Biochemist: The target is CRP, the cAMP-activated global transcriptional regulator, and the binder is a 70-residue minibinder. Every structure and every outcome we discuss is a computer prediction, not a laboratory measurement.
Target sequence: MIENVSIFEGMAPSDLALIEQRMVRRTYPRNTIILSEGDNSDSLYVILSGRVKVYLNDENGKEAIINYQEAGEYFGELSLIDDYKRSASIMTMVKSTMAIMSKQAFHQVMKSNPDIAIHLLKDMVHRVRTLTNEVKSLVLSDVYGRLSKTLLSMAIERDGIMVIEGHVTQQELANRIGASREMVCRIFKDLVKGGYITTGSNQFTINKQLPARY
Starting binder, our first baseline: SKFSDKQLRDIADVLKGLDITDPRILRVMVKLIAMLPGAKDELLEFFKDDPDTSAFLKEVFKRVAEEDNN

Predicted complex (target, then binder):
């Protein structure tokens, strides 16, 4: 059952059985709040079946979903390590069954099984890298929106062709839209490769409608 | 010792592999290591003849300790 959870990977069946003895199973109906933002949680939750959403409420009470977690995943671990209060709420999306371990049991289990702590460290790094990559992707999409609007505002139609005349550098475009030159350069290369823009010595041409998004 | 060579290398590699721009993530990771009795001391002893890794580990542990005082 818990042998498929990443932090318990590679453990002998006898060790897994001892760990399971430190856990209590509980089933929650759908739409049940398990943990609220700001709560002091002192338990690790392992999802045995079902699905939860991880979400925030803004100052106006509007819900922003951070992610979903399913069977084989866990939550609540960061509050067990640091006295930092929960930054997000957790709610069941369907009837879900959890294996729940107290803070004290979690600490004793890690003490006896150091590989659990090492797996947890590896999971933390992976999550940070994944989130960093998602943010980079969103930033590039936003920069493209600002770049495309700026290019169209600078363009003049001549004989049915949109043209931007004069010396306009990628650094100058980056400065105008508040982005790095590297981001503008990357987007510009893709627009040229796709045939949307052609560059010349003293001008460049918008050959066809720029994509709606990057 | 309480930790294998592989375990000590894995911990050091994880810490080195972070491009750490958020000190809260570093703090959590160091606190997790601190929950393992003797791990900090065994890490420093294991890497005593690797000056780059040793200096890195000492700086990481020092930085987190200073933040706890603030």
């Amino acid at each position: 059952m818990i042998e498929n959870v990443s932090i318990f990977e590679g453990m002998a069946p006898s060790d897994l059985a001892l760990i399971e003895q430190r856990m209590v199973r509980r089933t929650y109906p759908r739409n049940t709040i398990i943990l609220s933002e700001g709560d002091n949680s002192d338990s690790l939750y392992v999802i045995l079946s079902g699905r939860v959403k991880v979400y925030l409420n803004d100052e106006n009470g509007k819900e922003a979903i951070i992610n979903y977690q399913e069977a084989g995943e866990y939550f609540g671990e960061l509050s067990l390590i640091d006295d930092y209060k929960r930054s997000a709420s957790i709610m069941t999306m369907v009837k879900s069954t959890m294996a729940i371990m107290s803070k004290q049991a979690f600490h004793q289990v890690m003490k006896s099984n150091p590989d659990i702590a090492i797996h947890l460290l590896k999971d933390m790094v992976h999550r940070v890298r994944t989130l960093t990559n998602e943010v980079k992707s969103l930033v590039l999409s936003d920069v493209y929106g600002r770049l495309s609007k700026t290019l169209l505002s600078m363009a003049i139609e001549r004989d049915g062709i949109m043209v931007i005349e004069g010396h306009v550098t990628q650094q100058e475009l980056a400065n105008r839209i508040g982005a790095s030159r590297e981001m503008v350069c990357r987007i510009f290369k893709d627009l040229v490769k796709g045939g949307y823009i052609t560059t010349g010595s003293n001008q460049f041409t918008i050959n066809k409608q720029l994509p709606a998004r990057y | 010792s309480k930790f294998s060579d592989k375990q000590l290398r894995d911990i050091a590699d994880v810490l080195k592999g972070l491009d750490i721009t958020d000190p809260r993530i570093l703090r959590v990771m160091v606190k997790l290591i601190a929950m393992l009795p003797g791990a900090k001391d065994e890490l420093l002893e294991f890497f005593k003849d690797d000056p780059d890794t040793s200096a890195f580990l000492k700086e990481v542990f020092k930085r987190v300790a200073e933040e706890d005082n603030n």
The first round makes four changes together: Phe3 to Tyr, Lys31 to Pro, Leu32 to Glu and Leu36 to Met. In the baseline, loop residue Phe3 touches the target's Pro114. On helix 2, Lys31 forms a salt bridge with the target's Asp82, and Leu32 sits among its Ile81, Met110, Ala117, Leu120 and Leu121. Leu36, in the loop after that helix, rests on Pro114 and Ala117. What happens?

Structural biologist: The variant is a much poorer predicted binder, so the baseline stays. The model offers no placement reliable enough to read new contacts from. Putting a charged Glu among greasy target residues is a likely problem, but four changes came together and none can be singled out.

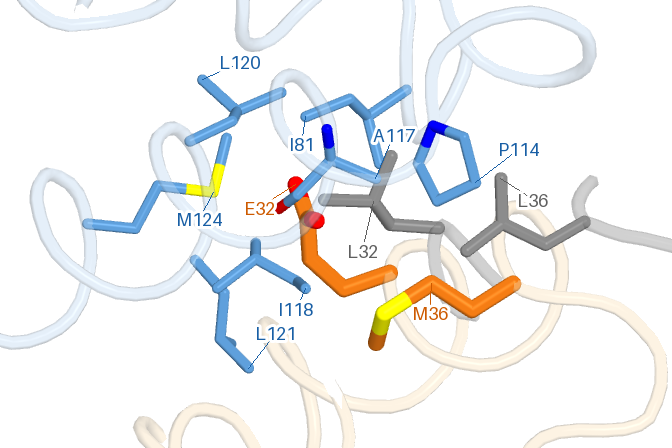
Close-up of Leu32 to Glu and Leu36 to Met, with old side chains gray, new ones orange, and the target's Ile81, Pro114, Ala117, Ile118, Leu120, Leu121 and Met124 blue. These views use one predicted model apiece and draw its polar contacts as dashes; the description keeps to bonds found in a majority of the models.

Biochemist: Next, a single change on helix 1: Asp13 to Glu. Asp13 has no steady contact with the target.

Structural biologist: Predicted affinity is essentially unchanged, and the baseline is kept. Glu13 makes no steady contact either, though the binder's Met29 now reaches the target's Met124. Both side chains are acidic and differ little in size, which probably explains the small effect.

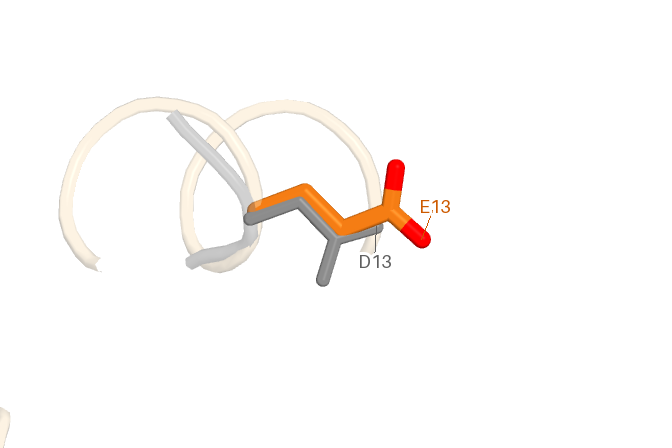
Close-up of Asp13 to Glu, with no target residue close enough to be drawn.

Biochemist: Now Ser4 to Thr, in the loop before helix 1. Ser4 has no steady target contact.

Structural biologist: This one is a better predicted binder, and it becomes the baseline. Yet Thr4 has no steady contact with the target either, so the contacts don't explain the gain.

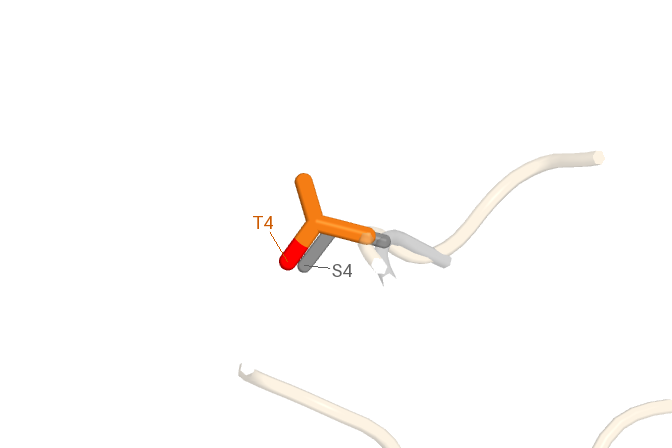
Close-up of Ser4 to Thr, with no target residue close enough to be drawn.

Biochemist: With Thr4 in place, the next round turns Gly17 into Asp. Gly17 is on helix 1, and its backbone hydrogen-bonds to the target's Arg129.

Structural biologist: Predicted affinity rises sharply, and Asp17 joins the baseline. The new side chain itself only grazes the target's Thr132, but the whole binder shifts. Lys2 now meets the target's Ile118, while Phe3 leaves Pro114 for Leu121 and Lys122. Gln7 loses its hydrogen bond to Asp115, and Lys6 moves away from the target's Lys122. Relief of that like-charge approach may contribute, though it hardly accounts for so large a gain.

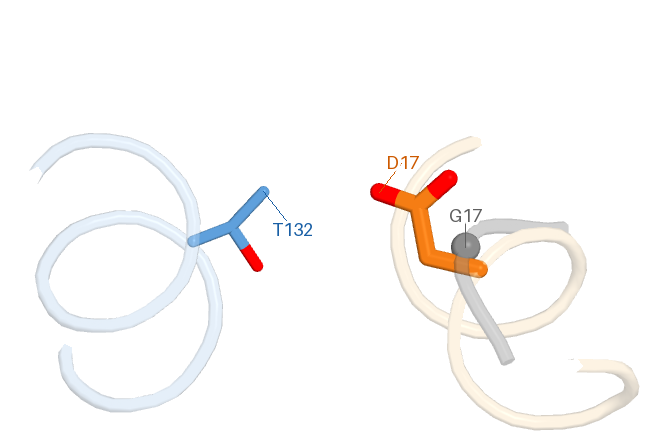
Close-up of Gly17 to Asp, with the old binder laid onto the new pose and the target's Thr132 drawn.

Biochemist: Arg27 to His comes next. In the new baseline, this helix 2 residue packs against the target's Asp82 and forms a salt bridge with it.

Structural biologist: The change is expected to hurt badly, so Arg27 stays. His27 keeps only a hydrogen bond to Asp82, and the binder slides back: Phe3 returns to Pro114, Lys6 to the neighborhood of Lys122, and Gln7 to Asp115. Histidine is mostly uncharged at neutral pH, so it is probably a weaker partner for an acid than arginine.

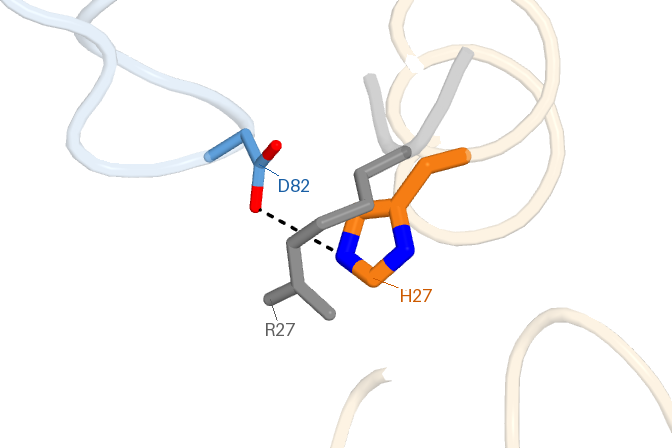
Close-up of Arg27 to His, with the target's Asp82 drawn.

Biochemist: Four changes again: Lys2 to Val, Arg27 to Glu, Leu32 to Gln and Met35 to Phe. Lys2 touches the target's Ile118, and Arg27 pairs with Asp82. Leu32 now packs on Ile81, Ala117, Leu120 and Leu121, and Met35 lightly meets Ile81, His107 and Met110.

Structural biologist: A far weaker binder is expected, and the baseline holds. The predicted placement is too uncertain to give new contacts. Glu27 would set an acid facing the acidic Asp82, a plausible source of trouble, but the round can't separate it from the other three.

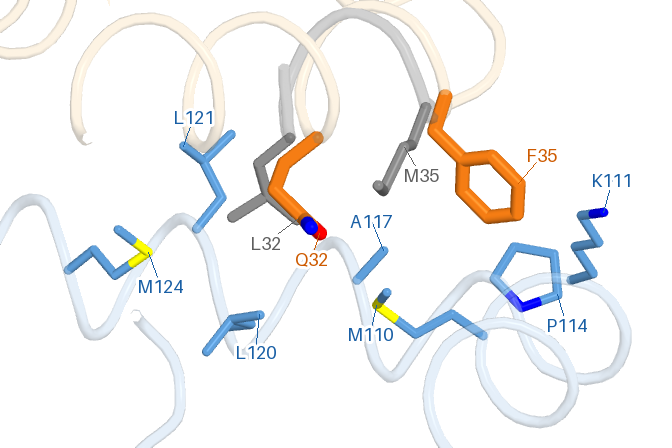
Close-up of Leu32 to Gln and Met35 to Phe, with the target's Met110, Lys111, Pro114, Ala117, Leu120, Leu121 and Met124 drawn.

Biochemist: What about Lys2 to Tyr, Asp10 to Glu, Lys31 to Arg and Leu32 to Phe? Lys2 and Leu32 have the contacts just described. Asp10, on helix 1, forms a salt bridge with the target's Arg129, as Lys31 does with Asp82.

Structural biologist: It is a much poorer predicted binder and isn't carried forward, even though many contacts survive. Tyr2 still meets Ile118, and Glu10 and Arg31 keep their salt bridges. Phe32 gains Met110 and Met124 but gives up Ala117 and Leu121, while the binder's Asp13 loses a salt bridge with Arg129. Phenylalanine's bulk may suit Leu32's place poorly, but that remains a guess in a combined round.

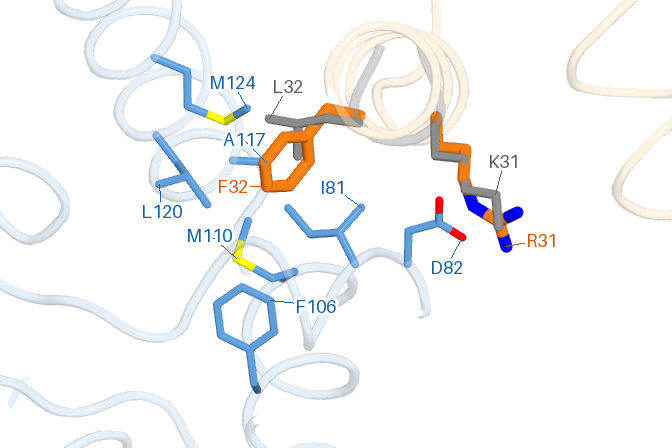
Close-up of Leu32 to Phe and Lys31 to Arg, with the target's Ile81, Asp82, Phe106, Met110, Ala117, Leu120 and Met124 drawn.

Biochemist: The following round combines Lys2 to Val, Val14 to Ile, Asp17 to Glu and Arg24 to Tyr. Lys2 touches Ile118. Val14, on helix 1, packs on the target's Val125, Val128 and Arg129, Asp17 grazes Thr132, and Arg24, on helix 2, lies on Tyr84.

Structural biologist: Predicted affinity falls steeply, leaving the baseline as it was. All four new side chains keep their old partners, and Tyr24 adds Asp82. Elsewhere, Phe3 loses Lys122 and Leu18 loses Val128. Those losses look too modest to explain the size of the drop.

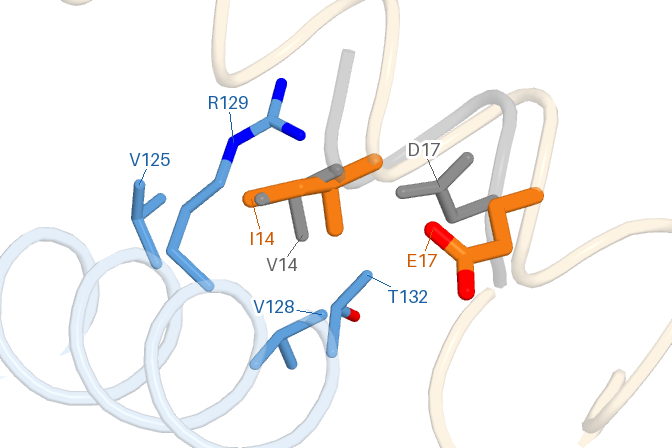
Close-up of Val14 to Ile and Asp17 to Glu, with the target's Val125, Val128, Arg129 and Thr132 drawn.

Biochemist: Then Gln7 to Asp, Asp10 to Trp, Val14 to Ile and Arg27 to Gln. Gln7 only brushes the target's Lys122, Asp10 pairs with Arg129, Val14 has the three contacts you listed, and Arg27 pairs with Asp82.

Structural biologist: This combination is expected to be a much weaker binder, and it is dropped. Asp7 gains a salt bridge with Lys122, and Asp17 gains one with Lys136. Against that, Trp10 packs on Val125 and Arg129 without a salt bridge, Ile14 loses Arg129, Gln27 has only a hydrogen bond and packing at Asp82, and Asp13 no longer pairs with Arg129. The lost charge pairs probably outweigh the new ones.

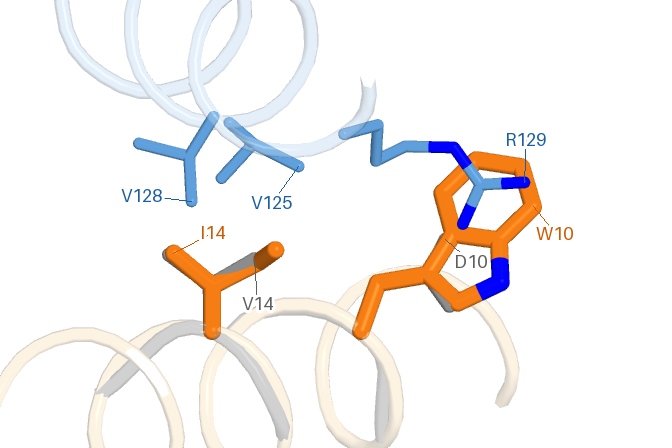
Close-up of Val14 to Ile and Asp10 to Trp, with the old binder laid onto the new pose and the target's Val125, Val128 and Arg129 drawn.

Biochemist: Arg24 to Gln on its own? Arg24 rests on the target's Tyr84.

Structural biologist: There is no real difference in predicted affinity, so Arg24 remains in the baseline. Gln24 stays on Tyr84, and its side chain hydrogen-bonds to the backbone of the target's Lys85. A positive charge doesn't seem to be needed here.

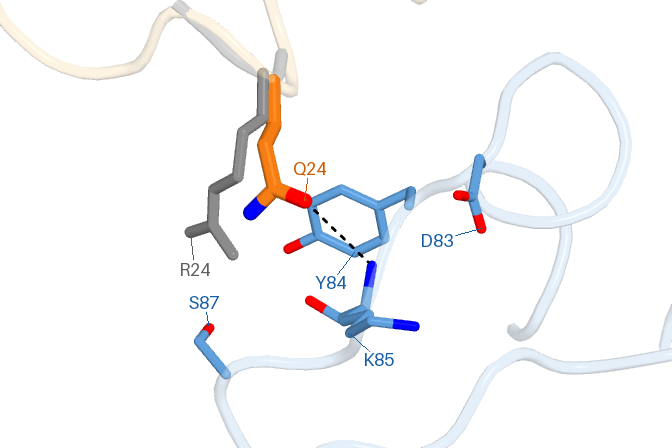
Close-up of Arg24 to Gln, with the target's Asp83, Tyr84, Lys85 and Ser87 drawn.

Biochemist: Now an aromatic set: Asp10 to Tyr, Asp17 to Tyr, Lys31 to Tyr and Ile33 to Phe. Asp10 pairs with Arg129, Asp17 grazes Thr132, Lys31 pairs with Asp82, and Ile33, on helix 2, packs on the target's Leu121.

Structural biologist: The set is a far poorer predicted binder, and the baseline survives. No trustworthy placement emerges, so there are no new contacts to report. Tyrosine can't replace the charges of Asp10 and Lys31, which may matter, but the four effects are tangled.

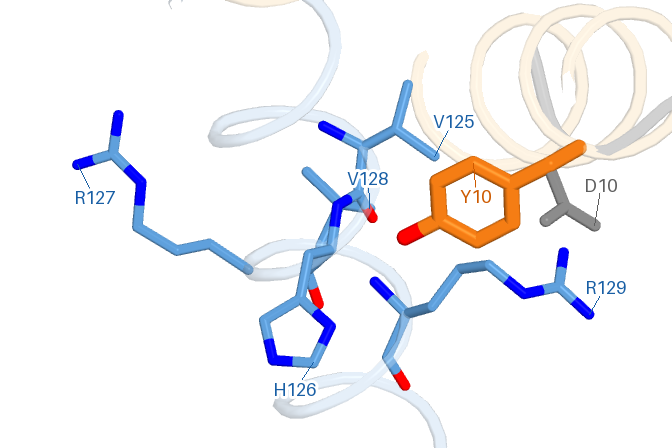
Close-up of Asp10 to Tyr, with the variant laid onto the earlier design's pose and the target's Val125, His126, Arg127, Val128 and Arg129 drawn.

Biochemist: The next four are Asp13 to Gln, Asp17 to Gln, Arg24 to Leu and Arg27 to Tyr. Asp13 now has a salt bridge with Arg129, Asp17 grazes Thr132, Arg24 lies on Tyr84, and Arg27 pairs with Asp82.

Structural biologist: Together they are expected to hurt a great deal, and none is kept. Gln13 retains a hydrogen bond to Arg129, Gln17 still grazes Thr132, and Leu24 still covers Tyr84. Tyr27 packs on Asp82 but can't form the salt bridge. Loss of charge pairing at 13 and 27 is a reasonable suspect.

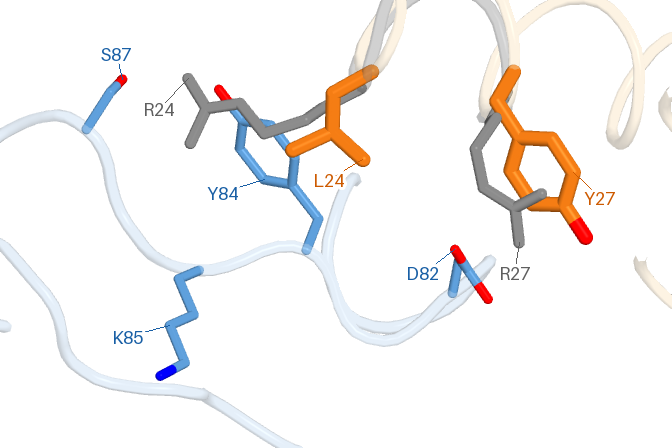
Close-up of Arg24 to Leu and Arg27 to Tyr, with the target's Asp82, Tyr84, Lys85 and Ser87 drawn.

Biochemist: Asp10 to Glu returns, this time alone. Asp10 packs on Arg129 and forms a salt bridge with it.

Structural biologist: Predicted affinity barely moves, and Asp10 stays. Glu10 keeps both interactions, although Asp13 loses its own salt bridge with Arg129. The preserved negative charge likely explains the tolerance.

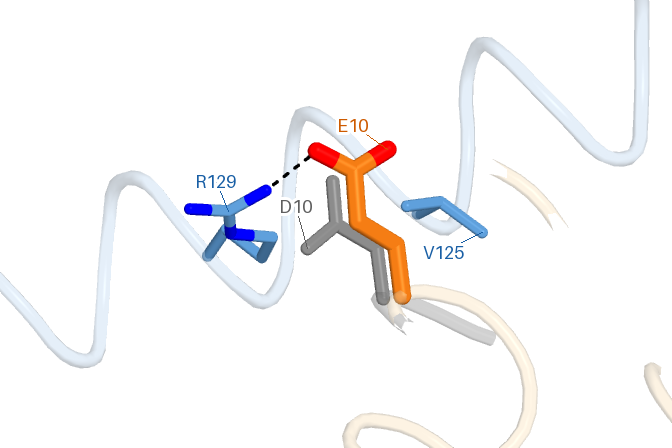
Close-up of Asp10 to Glu, with the target's Val125 and Arg129 drawn.

Biochemist: Another combination: Arg24 to Gln, Ile25 to Leu, Leu36 to His and Ala39 to Met. Arg24 and Ile25, both on helix 2, touch Tyr84. Leu36 now packs on Ala117 and Ile118, and Ala39, on helix 3, has no steady contact.

Structural biologist: It is a better predicted binder, and all four changes enter the baseline. Gln24 again adds the bond to Lys85's backbone, and Leu25 reaches Leu78 as well as Tyr84. His36 touches Pro114 and Ile118 and hydrogen-bonds to Asp115, while Met39 covers Ala117 and Ile118. Asp10 keeps its salt bridge but packs less on Arg129. Extra nonpolar contact may help. Gln24 alone made no difference earlier, but the other three can't be ranked.

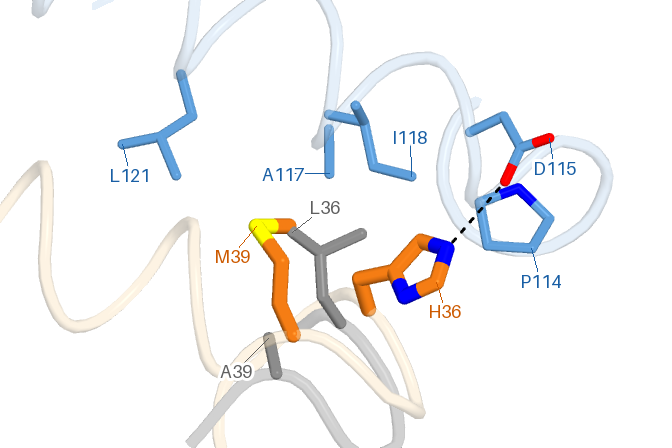
Close-up of Leu36 to His and Ala39 to Met, with the target's Pro114, Asp115, Ala117, Ile118 and Leu121 drawn.

Biochemist: From that baseline, Ile11 to Asp. Ile11 is on helix 1 and packs on the target's Leu121.

Structural biologist: The result is a much poorer predicted binder, so Ile11 is retained. The binder adopts a different pose, in which Asp11 has no steady contact. A charged side chain is probably a bad replacement for a greasy one facing leucine.

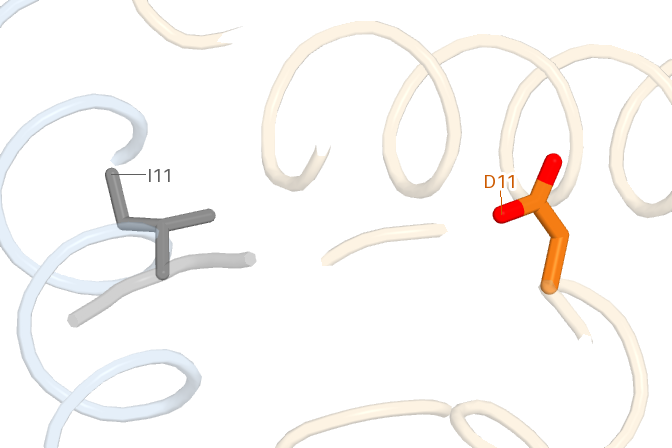
Close-up of Ile11 to Asp, with the old binder laid onto the new pose and no target residue close enough to be drawn.

Biochemist: And Gln7 to Lys, Asp10 to Lys, Arg27 to Thr and Leu32 to Met? Gln7 brushes Lys122, Asp10 and Arg27 pair with Arg129 and Asp82, and Leu32 packs on Ile81, Ala117, Leu120 and Leu121.

Structural biologist: Predicted affinity drops heavily, and the baseline is unchanged. Lys7 and Lys10 now sit near the target's Lys122 and Arg129, like charge beside like. Thr27 scarcely reaches Asp82, and Met32 swaps Ala117 and Leu121 for Met124. Repulsion and lost salt bridges are the likeliest causes, though their shares are unknown.

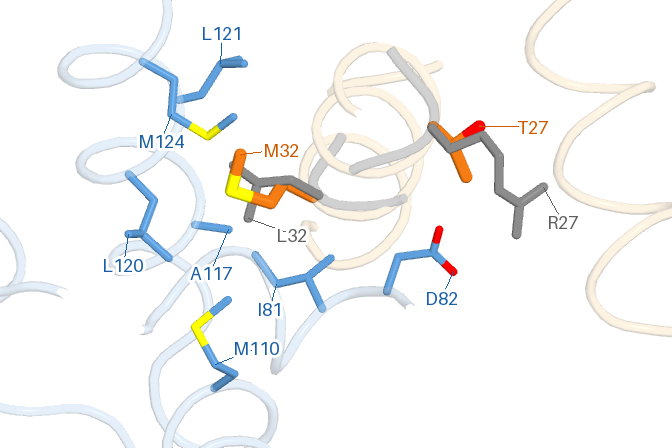
Close-up of Leu32 to Met and Arg27 to Thr, with the target's Ile81, Asp82, Met110, Ala117, Leu120, Leu121 and Met124 drawn.

Biochemist: So which design finishes best?

Structural biologist: The one carrying Ser4 to Thr, Gly17 to Asp, Arg24 to Gln, Ile25 to Leu, Leu36 to His and Ala39 to Met. It is a far better predicted binder than the start.
Final binder: SKFTDKQLRDIADVLKDLDITDPQLLRVMVKLIAMHPGMKDELLEFFKDDPDTSAFLKEVFKRVAEEDNN

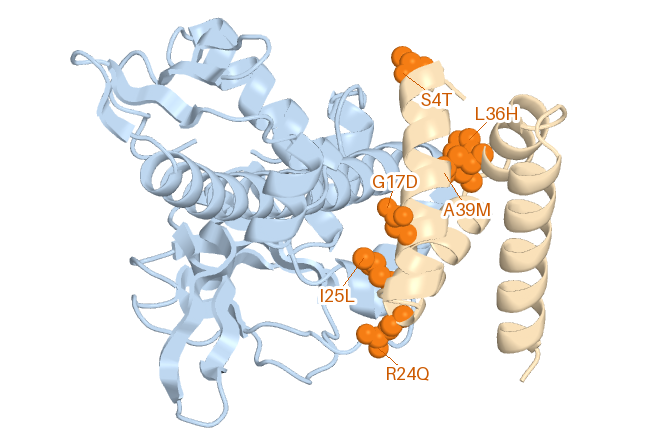
The whole final complex, with the target pale blue, the binder pale orange, and the side chains that differ from the start shown as orange spheres.

Biochemist: What does this target want from a binder?

Structural biologist: The predictions favor a greasy core edged with matched charges. Ile11, Val14, Met29, Leu32 and Ile33 cover the target's nonpolar helices. Ile11 should stay nonpolar, since Asp alone is costly there. At 32, every round replacing Leu with Glu, Gln, Phe or Met did poorly, but always alongside other changes.

Around that core, Arg27 answers the target's Asp82. His alone was much worse, and no round with another replacement did well. Lys31 faces the same acid, so a positive charge makes sense, though no change there was tested alone. Position 10 wants an acid for Arg129, and Asp or Glu serves about equally.

Biochemist: And the remaining positions?

Structural biologist: Position 24 tolerates Arg or Gln over Tyr84. Leu25, His36 and Met39 are favored as a group, without proof for each. Asp17 brings a large predicted gain and Thr4 a plain one, but their contacts don't fully say why. Above all, avoid placing positive charge near Lys122 and Arg129, negative charge near Asp82, or charged groups against the greasy helices.